Scientist: A cysteine on a target strand pairs, backbone to backbone, with a loop of this three-helix minibinder. The target is a bacterial AMMECR1 domain-containing protein.

Target: MLSLEQRQLLLNIARDAIRARLENKSLPKIEVQDEVLKRPCGAFVTLNKSGQLRGCIGSLHAERPLYLTIQEMATEAAFHDPRFPSLSKVELSLIEIEISVLSPLRPIKDPEEVEVGRDGIYLVMGFNRGVLLPQVATEYNWDKYTFLDHTCLKAGLPPGCWKKGAEIHVFEAEVFSEK

Starting binder: ETDLEFLRHLLSLIDRGIIYDANTVELHIRKYDRFRELYEAVKDELTEKQKEIFFRQAEMLKNAIKLMKAQ

The two are predicted to dock like this:
């Protein structure tokens, strides 16, 4: 669990990265001494505007320290999410940043092990892969079977693919936002 | 940023395993339409590897959209 100070630092890193790009400046050089923030972790940066999704990019596996992953994912969410135009300067004060910090992926053999409210799902079959964060199942009030089915759909696979030999990984997410 | 630069960047992210759209269920149509538009605009300037990454991702999105419409 990250402290409130660690959470605020990561949120500041994300916002500063977006601001620097909008101002055509180099990404800030960040010197972080905190060993927790230097651990390689998966992370997602989500941008909301007026209560609606404005961008969301992340990585399940990070080879870089968490704080650098968040710096990169913030710029990708703002400028390279194909669902949205690149963020404009006027939008900067209108967005709210949310960060999801992921635990390591853990393979499971039995899909019944999935726990709604705790687990995100990463599902793989061949070249098909899909992911849903833990908060998605809670937001839609899904049971685990509906959650598994929708993760199949995200992977471009029929509902029930999780019964047919898909690789299933679970992870947890620590989610916090600027509010 | 040109359409070519933008699409090459997206394909690079996909190749690295960077994921977009882990938080939502319902925006695949918008993503697929934009992805297709970019490809058609610049496809003659892409390498064979870049085209392969595009087709794999596009097929997955197209299937997801089709399955979501069927419930």
């Amino acid at each position: 669990m990250l402290s409130l100070e660690q959470r605020q630092l990561l949120l500041n890193i994300a916002r500063d990265a977006i601001r620097a790009r909008l101002e055509n400046k180099s990404l800030p050089k960040i010197e972080v001494q905190d060993e927790v923030l230097k651990r390689p972790c998966g992370a997602f940066v989500t941008l909301n505007k007026s209560g609606q999704l404005r961008g969301c990019i992340g990585s399940l596996h990070a080879e870089r320290p968490l704080y650098l992953t968040i710096q990169e994912m913030a710029t990708e969410a703002a400028f390279h999410d194909p669902r949205f135009p690149s963020l404009s300067k006027v939008e900067l004060s209108l967005i709210e940043i949310e960060i999801s910090v992921l635990s390591p992926l853990r393979p499971i053999k039995d899909p019944e092990e999935v726990e709604v409210g705790r687990d995100g799902i990463y599902l793989v079959m061949g070249f098909n892969r899909g992911v849903l964060l833990p908060q998605v199942a809670t937001e839609y009030n899904w049971d685990k079977y509906t959650f598994l089915d929708h993760t199949c759909l995200k992977a471009g696979l029929p509902p029930g693919c999780w019964k047919k030999g898909a690789e299933i990984h679970v992870f947890e997410a620590e989610v916090f936002s600027e509010k | 940023e040109t359409d070519l630069e933008f699409l090459r960047h997206l394909l690079s992210l996909i190749d690295r395993g960077i994921i977009y759209d882990a938080n939502t269920v319902e925006l695949h149509i918008r993503k697929y339409d934009r992805f297709r538009e970019l490809y058609e605009a610049v496809k003659d300037e892409l390498t064979e590897k870049q085209k392969e990454i595009f087709f794999r991702q596009a097929e997955m999105l197209k299937n997801a959209i089709k399955l979501m419409k069927a419930q």

How are substitutions judged?

Colleague: Every structure and effect comes from comparing computed interfaces, with nothing measured. Each step changes the incumbent, the best design so far, and only improvements carry forward.

Scientist: The binder's loop residue Ala22 rests against the target's Phe44 and Leu133, sharing a backbone hydrogen bond with the latter. What would you expect from Ala22Lys?

Colleague: Expect much weaker binding, likely. No reliable bound arrangement emerges, so I can only infer that a long, charged side chain suits this hydrophobic spot poorly.

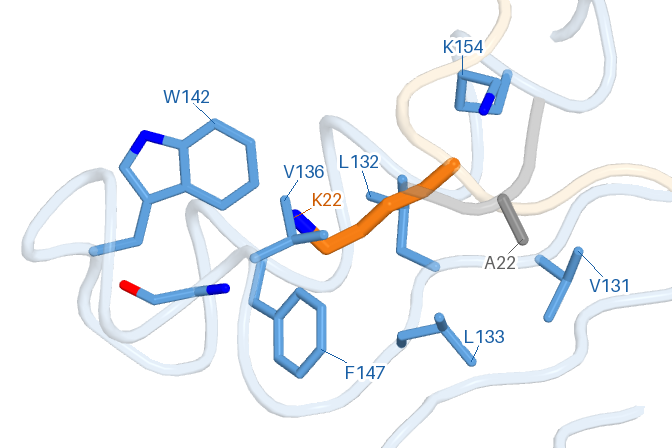
Ala22Lys overlaid on the earlier pose near Leu133 and Trp142, with the old side chain gray, the new orange and target residues blue. Dashes in these pictures mark polar contacts in a single prediction; the description keeps to bonds found in a majority of the models.

Scientist: His9, in the binder's first helix, hydrogen-bonds to target Glu76 and touches His80. What happens to affinity with His9Lys?

Colleague: Predicted affinity holds about steady. Lysine forms a salt bridge with Glu76 and still meets His80, apparently an even trade.

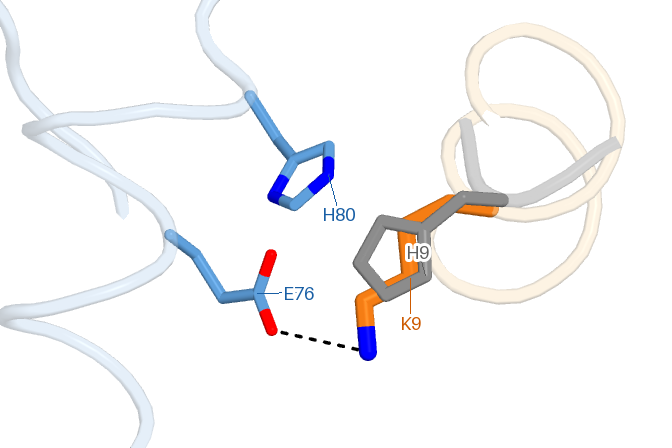
His9Lys beside the target's Glu76 and His80.

Scientist: In the second helix, binder His28 leans on target Lys154. Which direction does binding move with His28Trp?

Colleague: Sharply downward in the prediction. Tryptophan still touches Lys154, but the binder loop loses hydrogen bonds to target Leu133, Thr46 and Lys154. The larger ring may displace that loop.

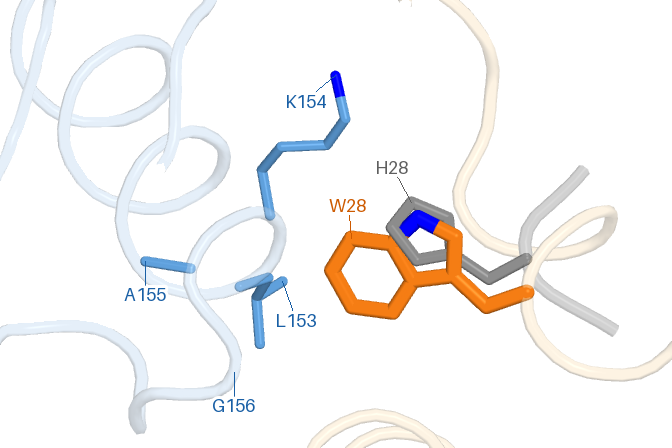
His28Trp with target residues Leu153 through Gly156.

Scientist: Binder Arg16, in the first helix, forms a salt bridge with target Glu72. What would you expect from Arg16Lys?

Colleague: Expect roughly unchanged binding. Lysine finds no lasting partner on the target, so the bridge seems dispensable.

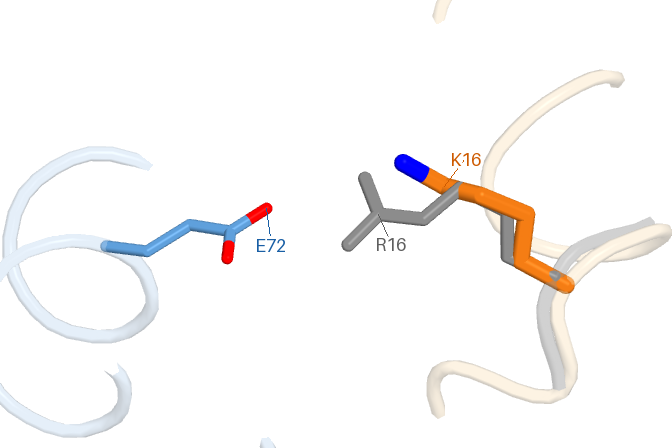
Arg16Lys near the target's Glu72.

Scientist: Ala64, in the binder's third helix, just grazes target Leu153, Lys154 and Gly156. What happens to affinity with Ala64Asp?

Colleague: Modelled affinity falls steeply. Aspartate contacts Lys154 and hydrogen-bonds to its backbone, while contacts in the binder loop rearrange. Stripping water from a carboxylate here may cost more than that bond repays.

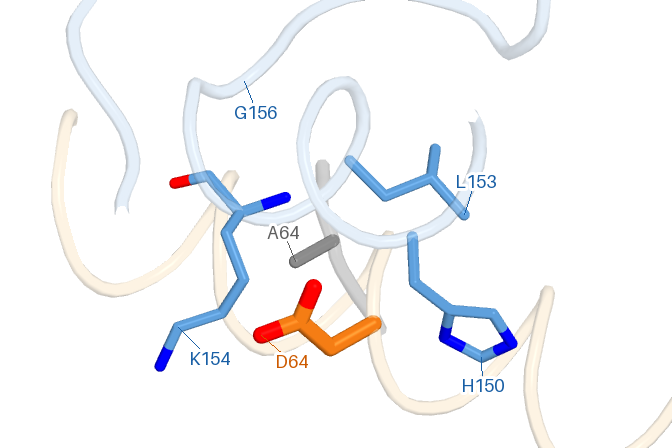
Ala64Asp among the target's His150, Leu153, Lys154 and Gly156.

Scientist: Binder Glu26, in the second helix, only brushes target Tyr140. Which way does binding move with Glu26Leu?

Colleague: Far downward, as computed. Leucine makes no stable target contact, binder Tyr20 loses target Ile57, and binder Asn23 loses its hydrogen bond to target Thr46. The contacts don't explain why such a peripheral change spreads this far.

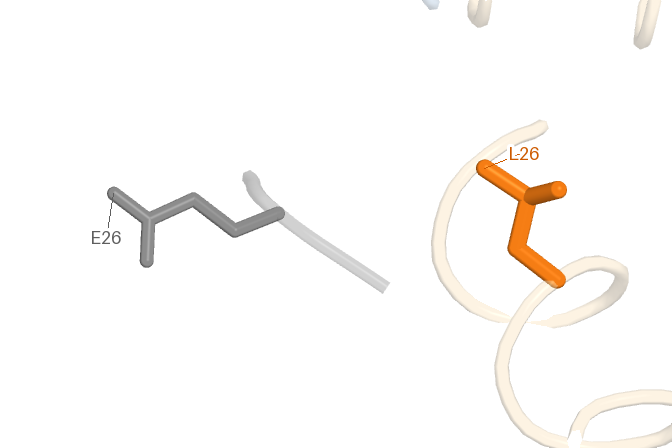
Glu26Leu with the old binder overlaid on the new pose and no target residue close enough to draw.

Scientist: The binder's loop residue Ile18 lies against target Met73. What would you expect from Ile18Arg?

Colleague: Expect much weaker binding, probably. The binder's placement becomes uncertain, plausibly because a charged group cannot replace a hydrophobic contact with methionine.

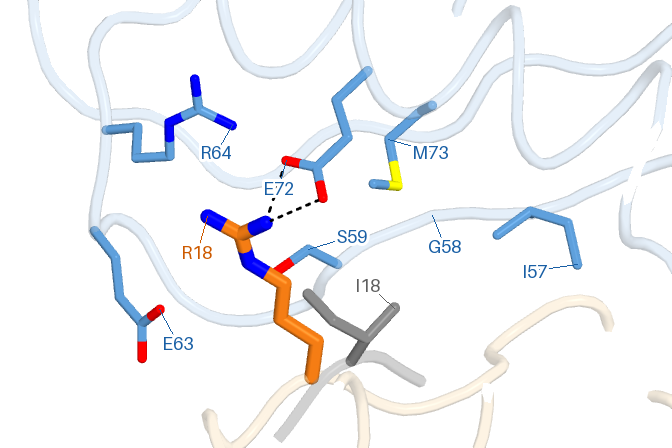
Ile18Arg with the target's Ser59, Arg64, Glu72 and Met73.

Scientist: Back at binder Arg16, still paired with target Glu72, what happens to affinity with Arg16His?

Colleague: Predicted affinity falls a long way. Histidine holds no steady contact, the binder shifts, and its Ile18 and Ile19 part from target Met73 and Phe44, respectively. Since lysine also gives up the bridge, histidine's shorter reach or mostly neutral ring is the likelier cause.

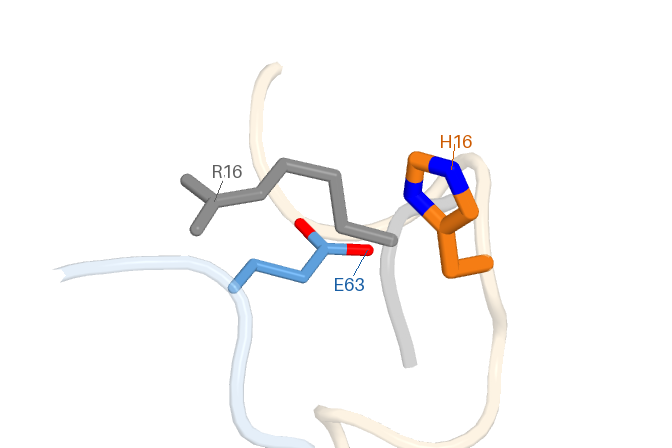
Arg16His near target Glu63, with the old binder overlaid on the new pose.

Scientist: Gln71, at the binder's tail, has only glancing contact with target Leu153. Which direction does binding move with Gln71Tyr?

Colleague: Steeply downward in the model, with no dependable placement of the binder. Glutamine's slight contact offers no explanation.

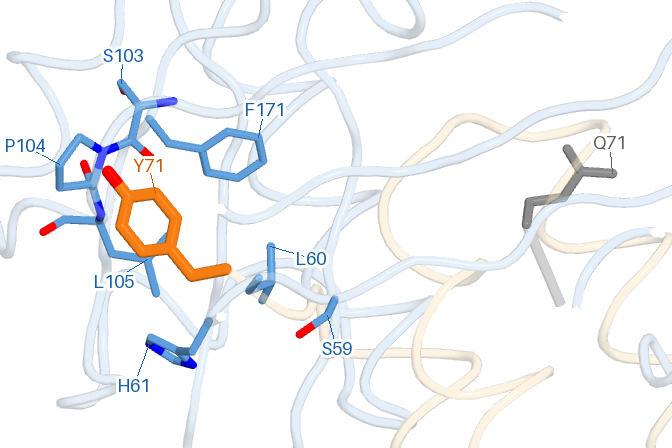
Gln71Tyr overlaid on the earlier pose, with target Leu60, His61, Pro104 and Phe171.

Scientist: Binder Val25, opening the second helix, nestles against target Tyr140 and Trp142. What would you expect from Val25Asp?

Colleague: Expect far weaker binding, likely. No convincing complex forms in the prediction. Those aromatic rings probably favor a nonpolar neighbor over a charge that needs water.

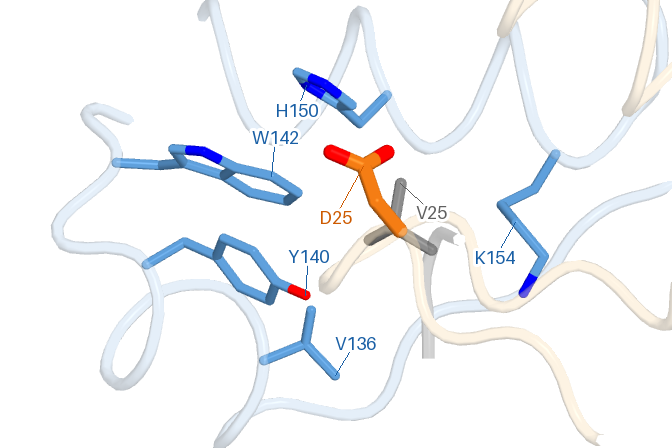
Val25Asp overlaid on the earlier pose, near target Val136, Tyr140 and Trp142.

Scientist: Returning to binder Ile18, against target Met73, what happens to affinity with Ile18Gln?

Colleague: Computed affinity falls sharply. Glutamine leaves Met73 and hydrogen-bonds to target Ser59, while binder Ala22 loses its backbone bond to target Leu133. Taken with the arginine result, this suggests the position needs hydrophobic packing, which new hydrogen bonds don't replace.

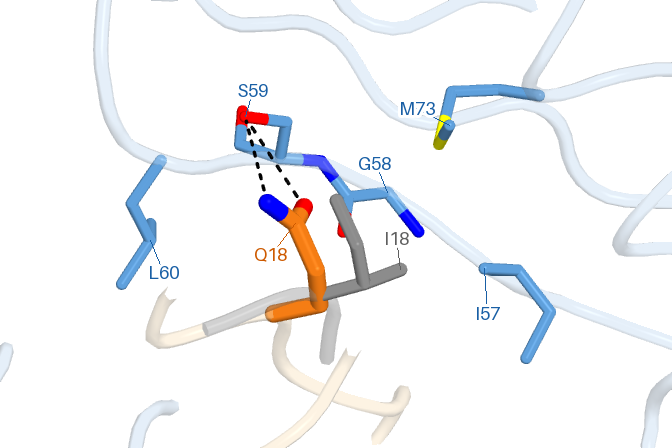
Ile18Gln beside the target's Ile57, Ser59 and Met73.

Scientist: Leu27, in the binder's second helix, touches target Arg83. Which way does binding move with Leu27Glu?

Colleague: Upward in the prediction, making this the incumbent. Glutamate forms a salt bridge with Arg83, and binder Ala22 and Asn23 gain hydrogen bonds to target Lys154, though some other loop contacts go. Giving the arginine an opposite charge probably drives the gain.

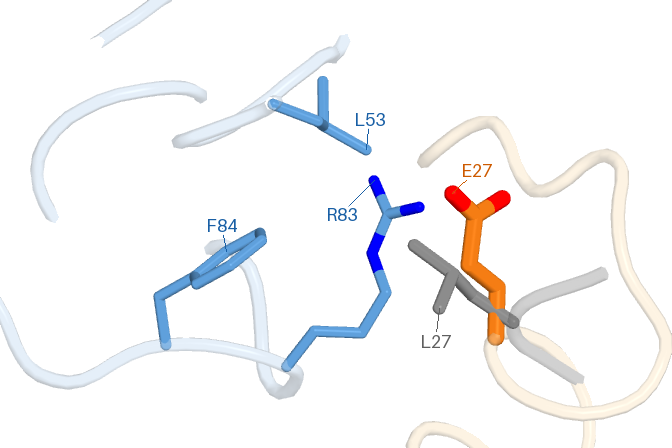
Leu27Glu with the target's Leu53, Arg83 and Phe84.

Scientist: With Glu27 in place, binder Lys31 lies against target Arg83 from a turn further along. What would you expect from Lys31Tyr?

Colleague: Expect stronger binding, probably, so it joins the incumbent. Tyrosine covers target Pro82 as well as Arg83. Its ring likely offers them a broad surface, while removing a positive charge from beside the arginine.

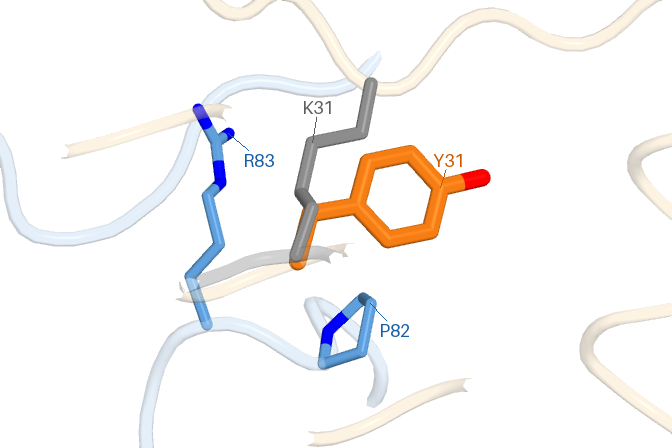
Lys31Tyr beside the target's Pro82 and Arg83.

Scientist: On the same helix, binder Arg30 now touches target Arg83 and Phe84. What happens to affinity with Arg30Ala?

Colleague: Predicted affinity holds roughly steady, so arginine stays. Alanine keeps the Arg83 contact and loses Phe84, suggesting that the long side chain adds little overall.

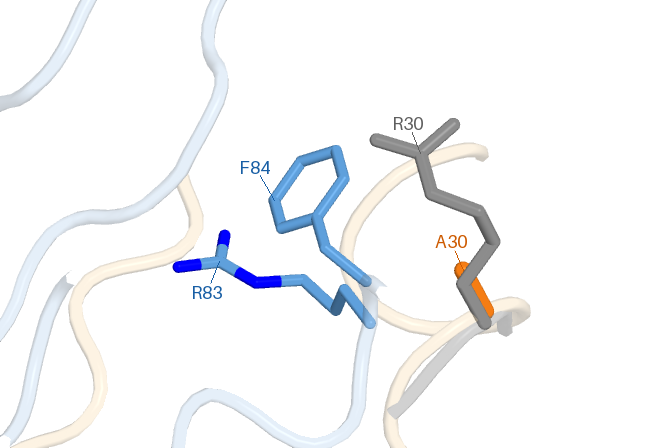
Arg30Ala next to the target's Arg83 and Phe84.

Scientist: In the binder loop, Tyr20 contacts target Ile57, Asp81 and Pro82. Which direction does binding move with Tyr20Val?

Colleague: Upward, as modelled, and valine carries forward. It keeps Ile57 and Pro82 but gives up Asp81, while binder His9 gains a hydrogen bond to target His80. A compact, branched side chain may suit this stretch, which runs alongside a target strand.

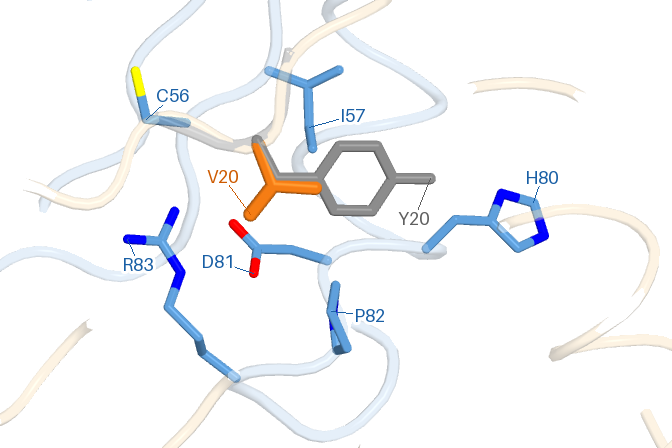
Tyr20Val among the target's Cys56, Ile57, Asp81 and Pro82.

Scientist: Binder His9 now hydrogen-bonds to target Glu76 and His80. What would you expect from His9Arg?

Colleague: Expect about the same binding, so histidine remains. Like lysine, arginine pairs with Glu76 and rests on His80. A hydrogen bond and a salt bridge seem to serve similarly here.

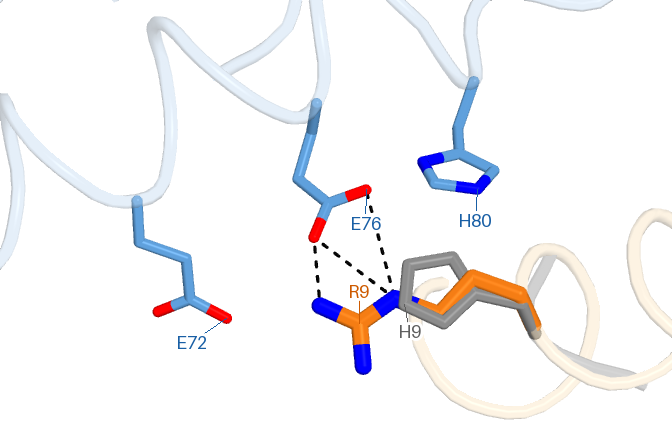
His9Arg with the target's Glu72, Glu76 and His80.

Scientist: Phe6, in the binder's first helix, sits against target His80 and Pro82. What happens to affinity with Phe6Ser?

Colleague: Computed affinity hardly changes, and the incumbent stands. Serine has no persistent contact, and binder Glu1 loses its hydrogen bond to His80, so this edge probably contributes little.

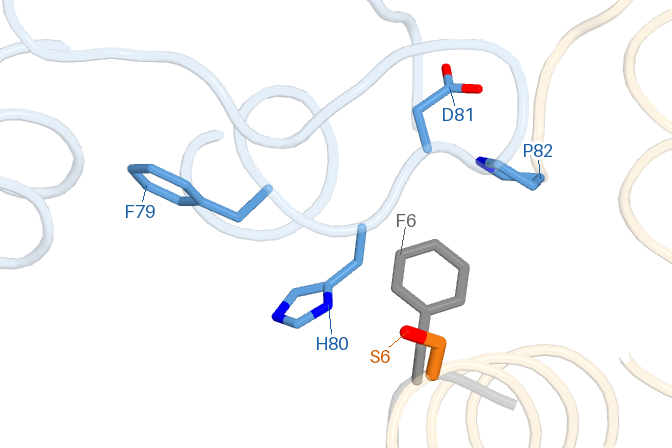
Phe6Ser near target residues Phe79 through Pro82.

Scientist: From that same binder Phe6, against target His80 and Pro82, where does binding move with Phe6Glu?

Colleague: Nowhere much; the prediction stays flat and phenylalanine remains. Glutamate doesn't engage the target consistently, and binder Glu1 and His9 lose their hydrogen bonds to His80. Those bonds, like the ring, appear optional.

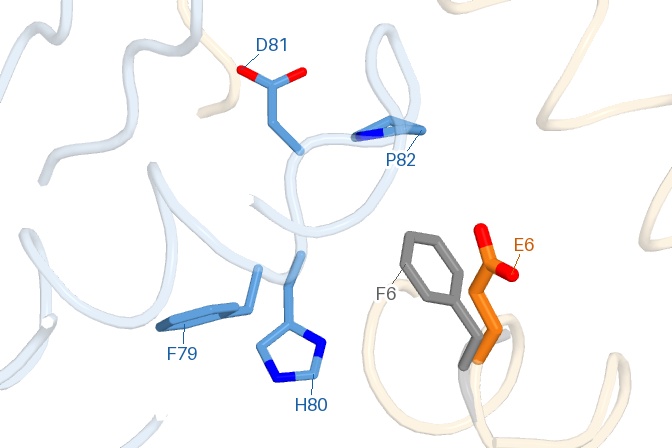
Phe6Glu near the target's Phe79, His80 and Pro82.

Scientist: Which design comes out best overall?

Colleague: The one carrying Tyr20Val/Leu27Glu/Lys31Tyr, which has a confidently modelled interface and is predicted to bind far better than the start.

Its sequence: ETDLEFLRHLLSLIDRGIIVDANTVEEHIRYYDRFRELYEAVKDELTEKQKEIFFRQAEMLKNAIKLMKAQ

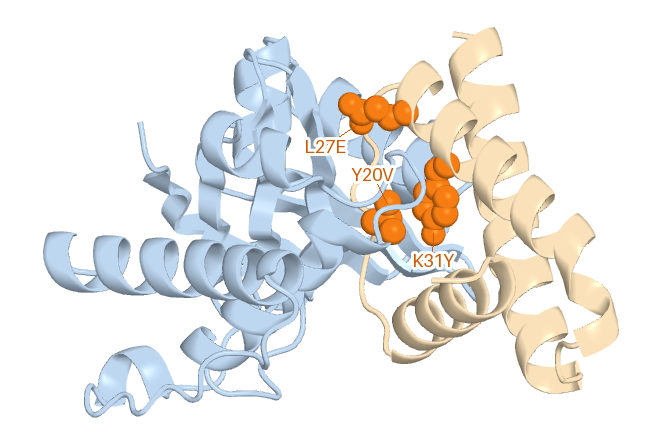
The whole final complex, target pale blue and binder pale orange, with side chains that differ from the start as orange spheres.

Scientist: So what does this target want from a binder?

Colleague: The predictions favor a loop whose backbone pairs with target Cys56 and Gly58, with hydrophobic Ile18, compact Val20 and small Ala22. Binder Ile19 meets target Phe44, Leu60 and Val131, and binder Asp21 forms a salt bridge with target Lys154, though neither position is varied. Facing the target's Pro82 and Arg83, the preferred binder has an acid at 27 and an aromatic ring at 31.

Binder positions 6, 9 and 30 tolerate the substitutions tried, while 16 seems to need a long, positive side chain. The predictions also favor keeping Val25, Glu26 and Gln71, although the final contacts say little about why. They disfavor polar residues at 18, lysine at 22, aspartate at 25 or 64, and tryptophan's bulk at 28.